The starting design was a 79-residue minibinder set against a beta-galactosidase from the PVC group of bacteria, possibly a single domain of the enzyme. Its third strand paired with a target strand, while neighbouring side chains rested on target helices and loops. Every structure and binding effect here came from prediction, with nothing measured.

Target: MVQRDPTRLVNIASGGNFWPVGDIVDAHRYPHPGFPFAQDLGGRFNGFVKVVGEFGGHGYPVKGHLWDAERENWGYGGLPKNEAEYKERVATSIRMLNELRAQGIAGGVYTQTTDVEGEINGLMTYDRKRIKIPAEQLAELTRVLFGK

Starting design: RKFKAKVRATMADGDVVDLPFEFDEDEGNLFLLVEDRDGDEVRIQLYVINLRTGKPRLLASAKSKNPVISLVFDSKSSQ

Predicted starting complex, target first:
């Protein structure tokens, strides 16, 4: 049984979660952002601000900075072959978020901050000694994607 | 139109840090929570990057001695 809280919904079509809280409806999708517009339940949420509350989770192993290099280390969509591919996947997510913005999505939250054990999908290694993409570099990637 | 929201960060010791902020639904918002290590403490920073301009803005920050292990976007300010 779903909770009585009317601000929580289960996304039937995609298996994702769809949470209306106050005037905001939140959908989660990994690795690339998405929003189930067709599942807006007949326009029931037309007056809501729509956000992608979780997306990203692109993994990247930094040698010497894994919690346990002998275990399977993973990120959504599999691990990229190198740093350039990692950044390219993040840039693709940002581009897709902007496409959603053009369709009425107010924004999205990039997830995660820091690696957790074998889940190496953070922007920073588990030991907090390496930042995979600094915030200013993410901003530059965004600017390049839109400036053209 | 501006809305109030928060990001709730849960630390490894179970402590919760709420980072409240306001955002404009019309600006195109890429939110990211980053940690900036400063000695023995971690500064937790919530940034927004404007999707049209790429311009970053710091929305909120807090300090913690313990790592962040999860994030939740929470949007209860519209009530």
């Amino acid at each position: 049984m779903v909770q009585r809280d009317p601000t929580r919904l289960v996304n039937i079509a995609s298996g994702g979660n769809f949470w209306p809280v106050g005037d905001i409806v939140d959908a989660h999708r990994y690795p690339h952002p998405g929003f189930p517009f067709a599942q807006d339940l007949g326009g029931r949420f037309n007056g809501f601000v729509k956000v992608v509350g979780e997306f990203g989770g692109h993994g990247y192993p930094v040698k010497g900075h894994l919690w346990d290099a002998e275990r399977e280390n993973w990120g959504y969509g599999g691990l990229p072959k190198n740093e350039a591919e990692y950044k390219e996947r993040v840039a693709t997510s940002i581009r897709m978020l902007n496409e959603l913005r053009a369709q009425g999505i107010a924004g999205g939250v990039y997830t995660q901050t820091t690696d957790v054990e074998g889940e190496i999908n953070g922007l920073m290694t588990y030991d907090r000694k390496r930042i995979k993409i600094p915030a200013e570099q993410l901003a530059e990637l965004t600017r390049v994607l839109f400036g053209k | 139109r501006k809305f109030k929201a928060k990001v709730r960060a849960t630390m490894a010791d179970g402590d919760v840090v709420d980072l409240p902020f306001e955002f404009d639904e019309d600006e195109g918002n890429l939110f990211l929570l980053v940690e900036d290590r400063d000695g023995d403490e971690v500064r937790i920073q919530l940034y927004v990057i404007n999707l049209r301009t790429g311009k970053p803005r710091l929305l909120a920050s807090a300090k913690s001695k313990n790592p962040v292990i999860s994030l939740v976007f929470d949007s209860k300010s519209s009530q």

The binder's Asn29 and Phe31 made the pairing, through backbone hydrogen bonds to target Ala106, Gly108 and Tyr110. Its Leu30, Leu32, Ile49 and Leu51 faced the helices, and its Glu35 formed a salt bridge with target Arg128. The start served as the first working design.

The first mutant was L30I/L51M. Leu30, on the pairing strand, had packed against target Phe55, Ile94 and Leu97, and the loop residue Leu51 against target Leu97, Asn98 and Arg101. The predicted outcome was a large decline in binding. No reliable placement emerged. Both edits stayed hydrophobic, suggesting that shape mattered around these helix residues.

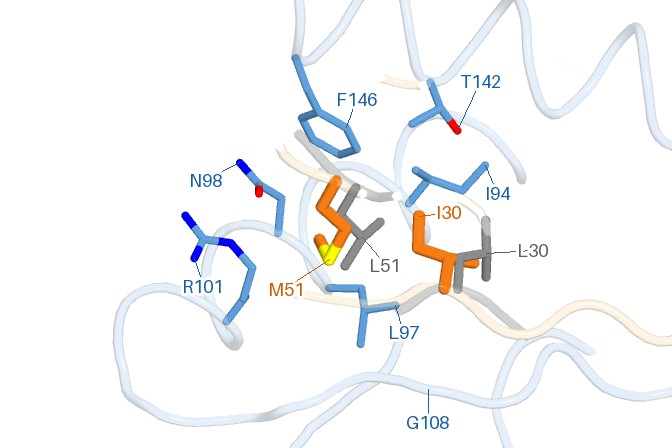
L51M and L30I near target Ile94, Leu97, Asn98 and Arg101, with old side chains gray, new ones orange and target residues blue. Each close-up shows one of several predicted models, with close polar atoms joined by dashes; the discussion ignores those that don't recur across predictions.

L30I/F31L/I69V changed the same leucine, along with Phe31, which lay over target Gly108 and Val109, and Ile69, which grazed target Gln112 and Val116. Computed affinity fell steeply. Again the binding mode was uncertain. The shared L30I was a suspect, since isoleucine branches closer to the backbone, but it was never tested alone.

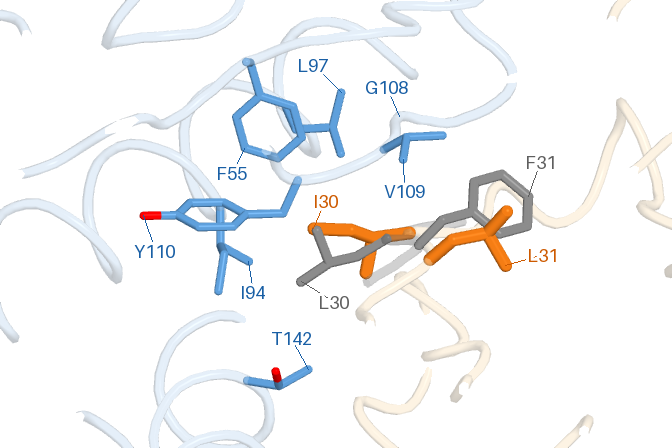
L30I and F31L beside target Phe55, Ile94, Leu97, Gly108 and Val109.

L33F/E35I lay further along that strand. Leu33 had touched target Thr113, while Glu35 had hydrogen-bonded to target Thr114, leaned on Met124 and paired with Arg128. The mutant was a weaker predicted binder than the working design. Phe33 added target Val109, and Ile35 met target Thr113 and Met124. That packing probably could not repay the lost hydrogen bond and salt bridge.

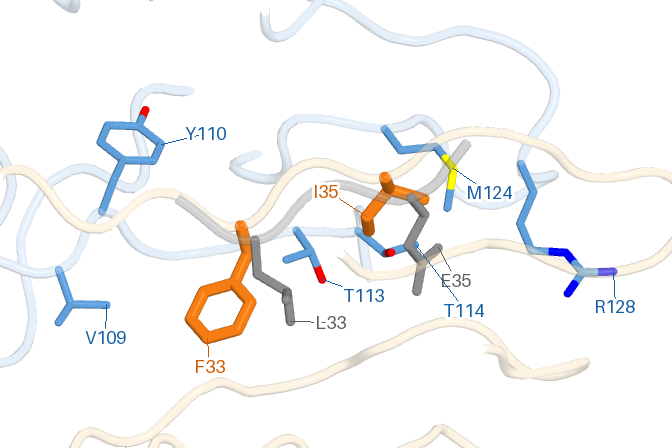
E35I and L33F with target Val109, Thr113, Thr114, Met124 and Arg128.

In F23Y/L32E/Y47F, the outgoing Phe23 had contacted target Ile24 and Val49, Leu32 target Ala135 and Leu138, and Tyr47 target Ala135. The modelled result was a decline. Tyr23 traded target Ile24 for Ala106, and Phe47 kept its partner. Glu32 sat among target Leu123, Ala135 and Leu138, likely a costly place for a charge.

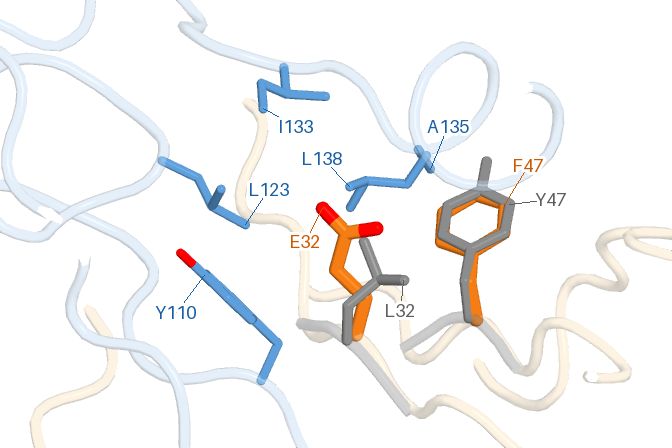
L32E and Y47F near target Leu123, Ala135 and Leu138.

F3V/L71T/F73M altered the first and sixth strands. Phe3 had rested on target Val49, Leu71 had brushed target Glu54 and Thr113, and Phe73 had covered target Val51, Gly53 and Val109. Predicted affinity climbed. Val3 kept its contact. Thr71 made backbone-mediated hydrogen bonds with target His28, Gly53 and Glu54 and packed against Val109. Met73 lay on target Ile24 and Val51, its backbone bonding to Asp26. The smaller or more flexible side chains may have let the sixth strand settle closer. No edit could be credited alone, and all three entered the working design.

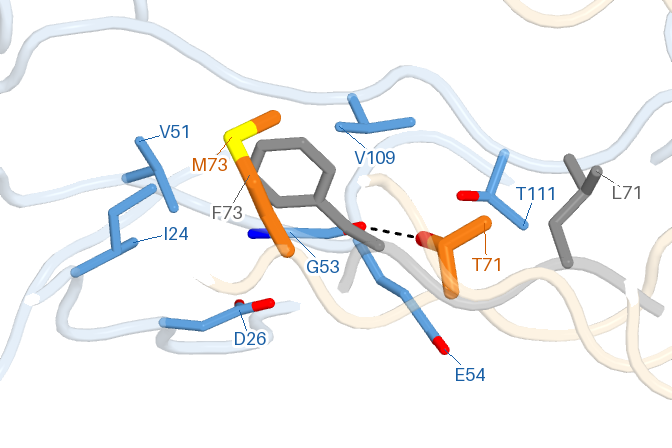
F73M and L71T among target Ile24, Asp26, Val51, Gly53, Glu54 and Val109.

L32F/M73Y replaced Leu32, now nestled among target Tyr110, Leu123, Ala135 and Leu138, and Met73, on target Ile24 and Val51. This variant was computed to bind far more weakly. The binder shifted, leaving Phe32 just reaching target Val109 and Tyr73 without a stable partner. Position 73 had accommodated a ring before, so bulk at 32 or the added hydroxyl may have been responsible.

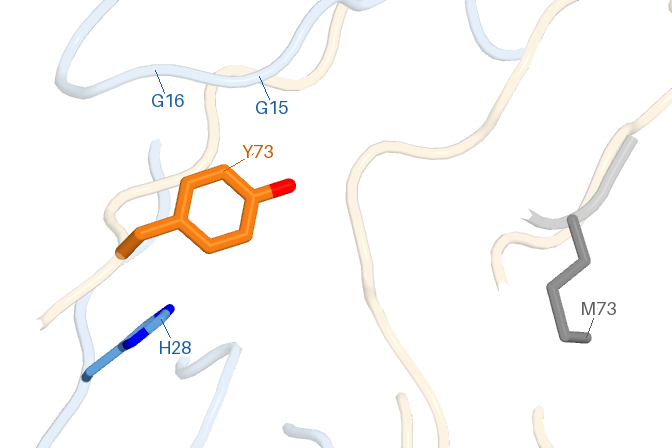
M73Y near target Gly15, Gly16 and His28, with the old binder laid onto the new pose.

L32V/L33A/M73W revisited both sites and included Leu33, which only skimmed the target around Val109 and Thr113. The prediction was a decline in binding. Val32 held target Tyr110 and Leu138 but lost Leu123 and Ala135, and Ala33 scarcely reached Thr113. Trp73 covered target Val51, Gly53 and Val109 without the Asp26 bond. Losing that bond and underfilling the site at 32 were both plausible costs.

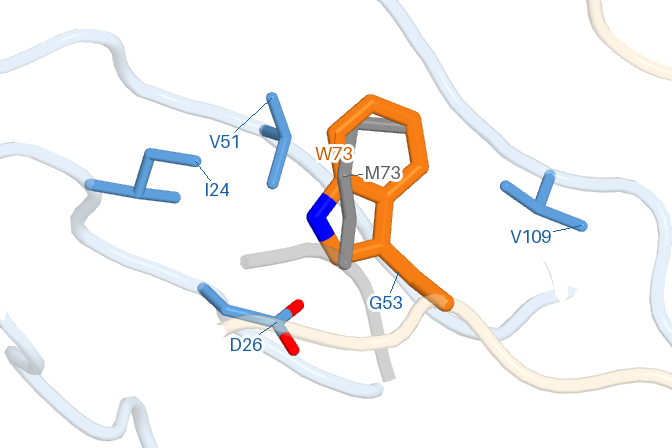
M73W with target Ile24, Asp26, Val51, Gly53 and Val109.

L30N/E35D/R52Y changed Leu30, against target Phe55, Ile94 and Leu97; Glu35, bonded to target Thr114 and Arg128; and Arg52, which had no regular partner. Modelled affinity dropped sharply. The binder found no dependable position. Asparagine presumably suited the hydrophobic patch poorly, and aspartate may have been too short to keep glutamate's bonds.

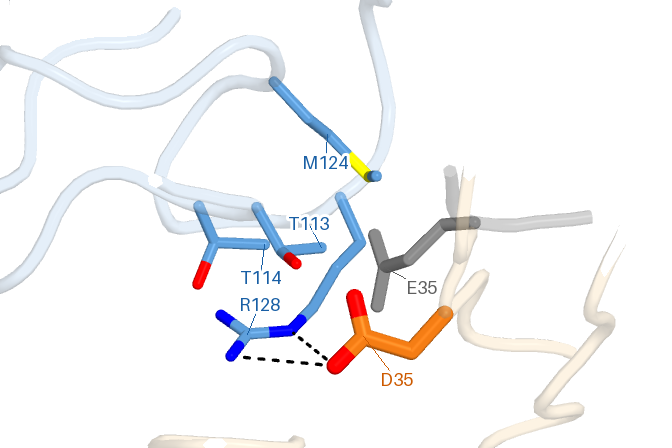
E35D beside target Thr113, Thr114, Met124 and Arg128.

F31L/T71A removed the ring over target Gly108 and Val109 and the threonine bonded to target His28, Gly53 and Glu54. The mutant was a much weaker predicted binder. Leu31 preserved the strand pairing but no longer packed on target Gly108, and Ala71 bonded to target Thr111 instead of the former partners. Glycine leaves an open surface that a flat ring probably covered better, though the change at 71 could have mattered as much.

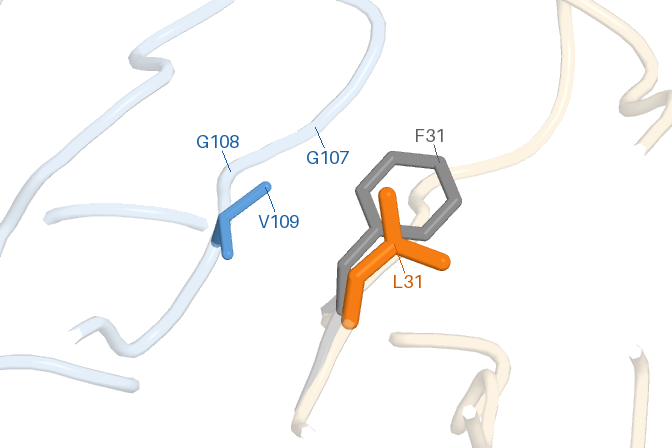
F31L over target Gly107, Gly108 and Val109.

A12K/K76A involved two loops, where Ala12 had grazed target Val116 and Lys76 had made no lasting contact. The computed outcome was an improvement. Lys12 packed against target Val116, presumably through its long aliphatic stem, while Ala76 stayed free. The binder's Phe23 also gained target Ala106, and its Phe31 target Gly107. Both edits joined the working design, their separate contributions unresolved.

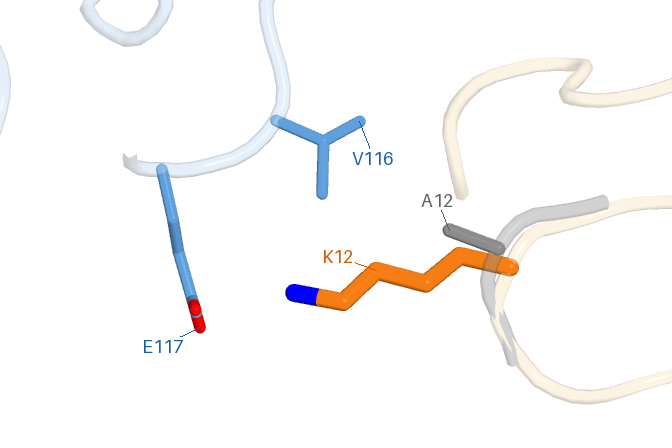
A12K next to target Val116 and Glu117.

L33M/S70T/D74S edited marginal contacts: Leu33 near target Thr113, Ser70 near target Glu54 and Asp74 near target Ile24. Predicted affinity fell a long way. Met33 made a backbone hydrogen bond to target Thr113 while the binder's Val68 lost one. Thr70 lost touch, Ser74 stayed marginal, and the packing on target Ala106 and Gly107 disappeared. These small rearrangements did not explain so large a drop.

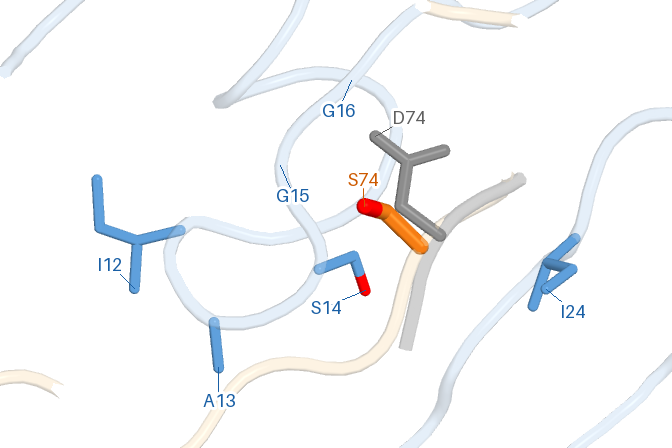
D74S near target Ile24 and the stretch from Ile12 to Gly16.

In N50S/I69T, Asn50 had lightly touched target Thr142, and Ile69 target Glu54, Thr111, Gln112 and Val116. The variant was expected to bind more weakly than the working design. Ser50 behaved like its predecessor, but Thr69 lost contact and the binder's Thr71 left target Val109. A smaller, polar residue at 69 may have loosened the sixth strand.

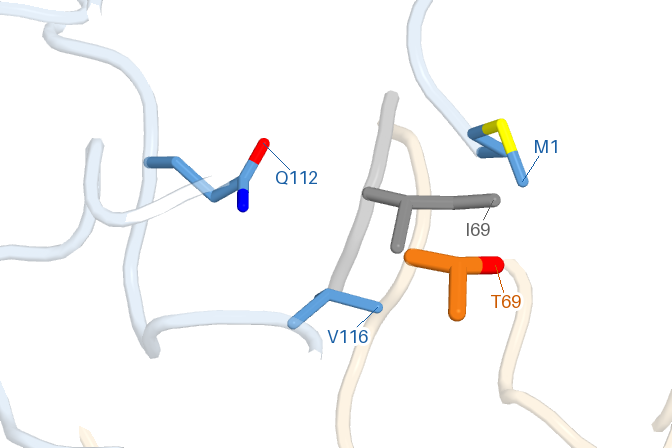
I69T with target Met1, Gln112 and Val116.

N29E/R52E/S77I changed Asn29, which paired with target Ala106 and Gly108 and made an extra hydrogen bond to the Ala106 backbone, plus the unengaged loop residues Arg52 and Ser77. The modelled outcome was a large decline. Glu29 kept the pairing but lost the extra bond, possibly because a carboxylate cannot donate one as an amide can. Glu52 touched target Arg101 without forming a salt bridge, and Ile77 brushed target Trp19.

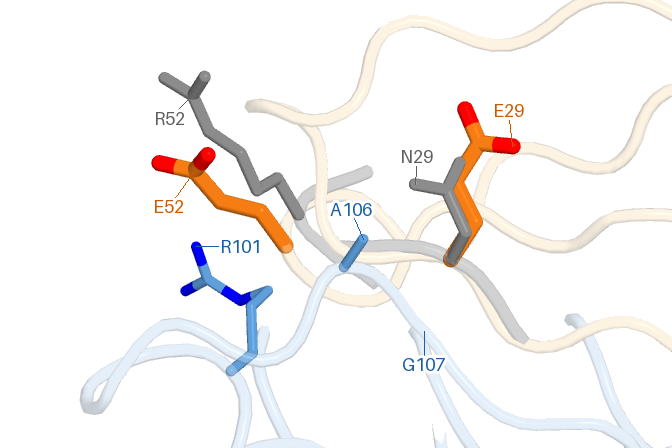
N29E and R52E near target Arg101, Ala106 and Gly107.

F23W/M73G/S78P replaced Phe23, on target Ala106; Met73, on target Ile24 and Val51; and Ser78, which had no fixed partner. Computed affinity dropped heavily. The binder moved, with Trp23 still on target Ala106, Pro78 meeting target Trp74 and Gly73 only grazing target Ala13. Its Lys12 and Leu32 also lost contacts. Removing the side chain at 73 likely cost an anchor and made the strand more flexible.

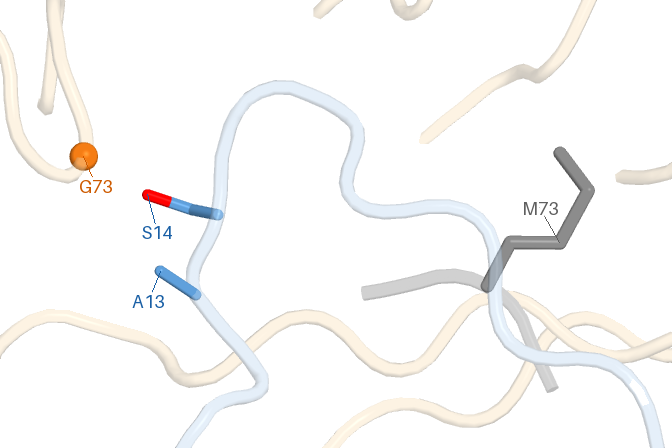
M73G near target Ala13 and Ser14, with the old binder laid onto the new pose.

R52K/S77K altered two loop residues that had no persistent target contact. The mutant was a weaker predicted binder. Lys52 came close to target Arg101, while Lys77 remained free. Repulsion between like charges may have contributed, although the outgoing arginine had also been positive.

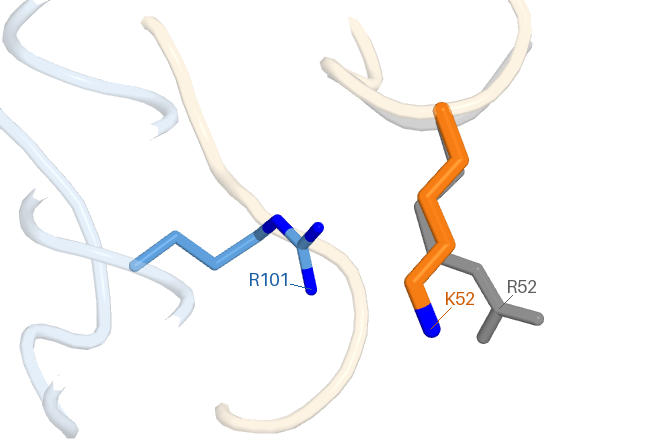
R52K beside target Arg101.

V3Y/K12A/D74T changed Val3, on target Val49; Lys12, on target Val116; and Asp74, at the edge of target Ile24. The prediction was a steep decline. Tyr3 hydrogen-bonded to target Asp23 and packed against it, Ile24 and Val49, and Thr74 reached target Val21. Ala12 lost its partner, however, and the binder's Pro67 and Val68 lost their links to target Thr114 and Thr113. Weaker attachment to that loop may have outweighed the gains.

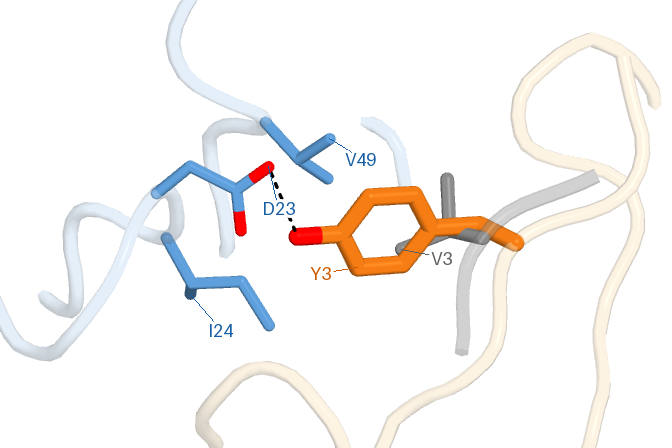
V3Y with target Asp23, Ile24 and Val49.

A9V/S77K edited a first-strand residue and a loop residue, neither in regular contact with the target. Modelled affinity slipped. Both replacements also stayed clear, yet packing on target Val116, Ala106 and Gly107 was lost. Any effect was presumably indirect, and the contacts did not reveal its source.

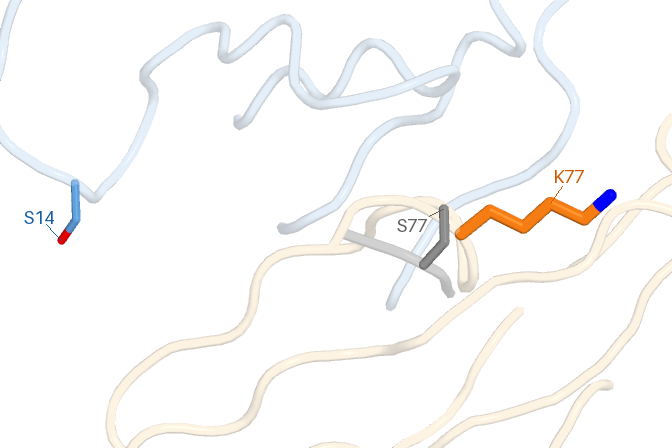
S77K near target Ser14.

In E25Q/L30P/V34L, Glu25 had lain against target Val49, Leu30 against target Phe55, Ile94 and Leu97, and Val34 loosely near target Thr113 and Ala135. This variant was computed to be a far weaker binder. Gln25 kept its contact and Leu34 stayed peripheral, but Pro30 merely brushed target Leu97 and Gly108. The binder's Ile49, Leu51 and Pro56 lost helix contacts too. Proline probably both emptied the hydrophobic site and distorted the pairing strand.

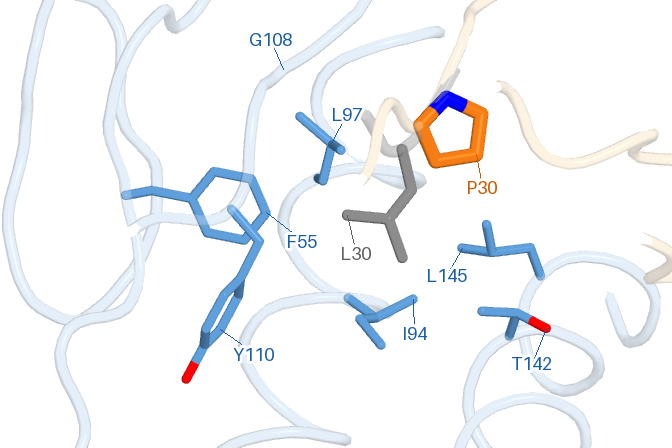
L30P among target Phe55, Ile94, Leu97, Gly108 and Tyr110.

S75A/S77K replaced Ser75, which skimmed target Gly22 and Ile24, and the unengaged Ser77. The predicted outcome was a decline. Ala75 made the same faint contacts and Lys77 none, while the binder's Phe31 lost target Gly107. Every mutant containing S77K had ranked lower, but it was never isolated and the contacts offered no clear cause.

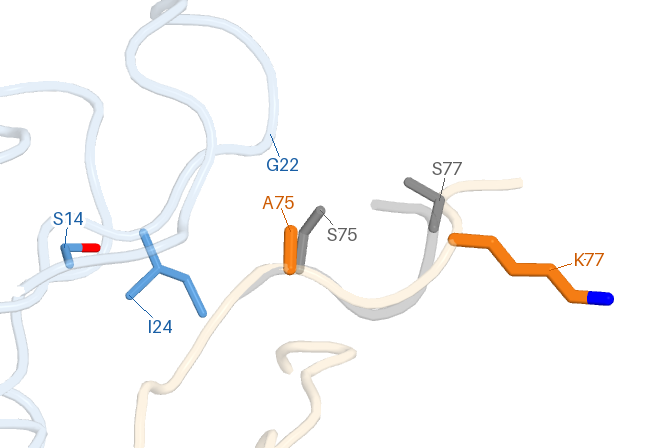
S75A and S77K near target Ser14, Gly22 and Ile24.

The best design overall carried F3V/A12K/L71T/F73M/K76A. It was predicted to bind far better than the start, with a confidently modelled interface.

Final design: RKVKAKVRATMKDGDVVDLPFEFDEDEGNLFLLVEDRDGDEVRIQLYVINLRTGKPRLLASAKSKNPVISTVMDSASSQ

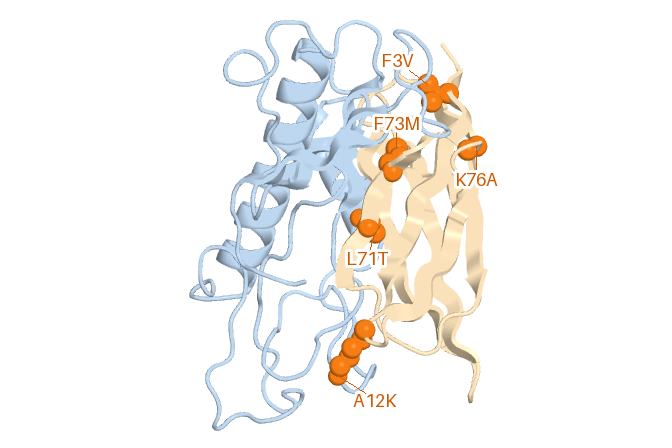
The final complex, with the target pale blue, the binder pale orange and side chains that differ from the start as orange spheres.

The predictions favored a binder strand paired with target Ala106, Gly108 and Tyr110, with an amide at binder position 29 and a flat aromatic ring at 31. They favored leucine at 30 for target Phe55, Ile94 and Leu97, leucine at 32 for target Tyr110, Ala135 and Leu138, and a long acidic side chain at 35 for target Thr114 and Arg128. The binder's Ile49 and Leu51 completed the helix packing. Around that core, the preferred set was a small hydrophobe at 3 on target Val49, a long side chain at 12 on target Val116, threonine at 71 by target Gly53 and Glu54, and methionine at 73 on target Ile24 and Val51.

Because edits always came in groups, the cautions were inferences too. The predictions disfavored replacing the binder's Leu30 even with isoleucine, charging or resizing 32, shrinking 31, giving up the salt bridge at 35, putting glycine or tyrosine at 73, and placing lysine at 77.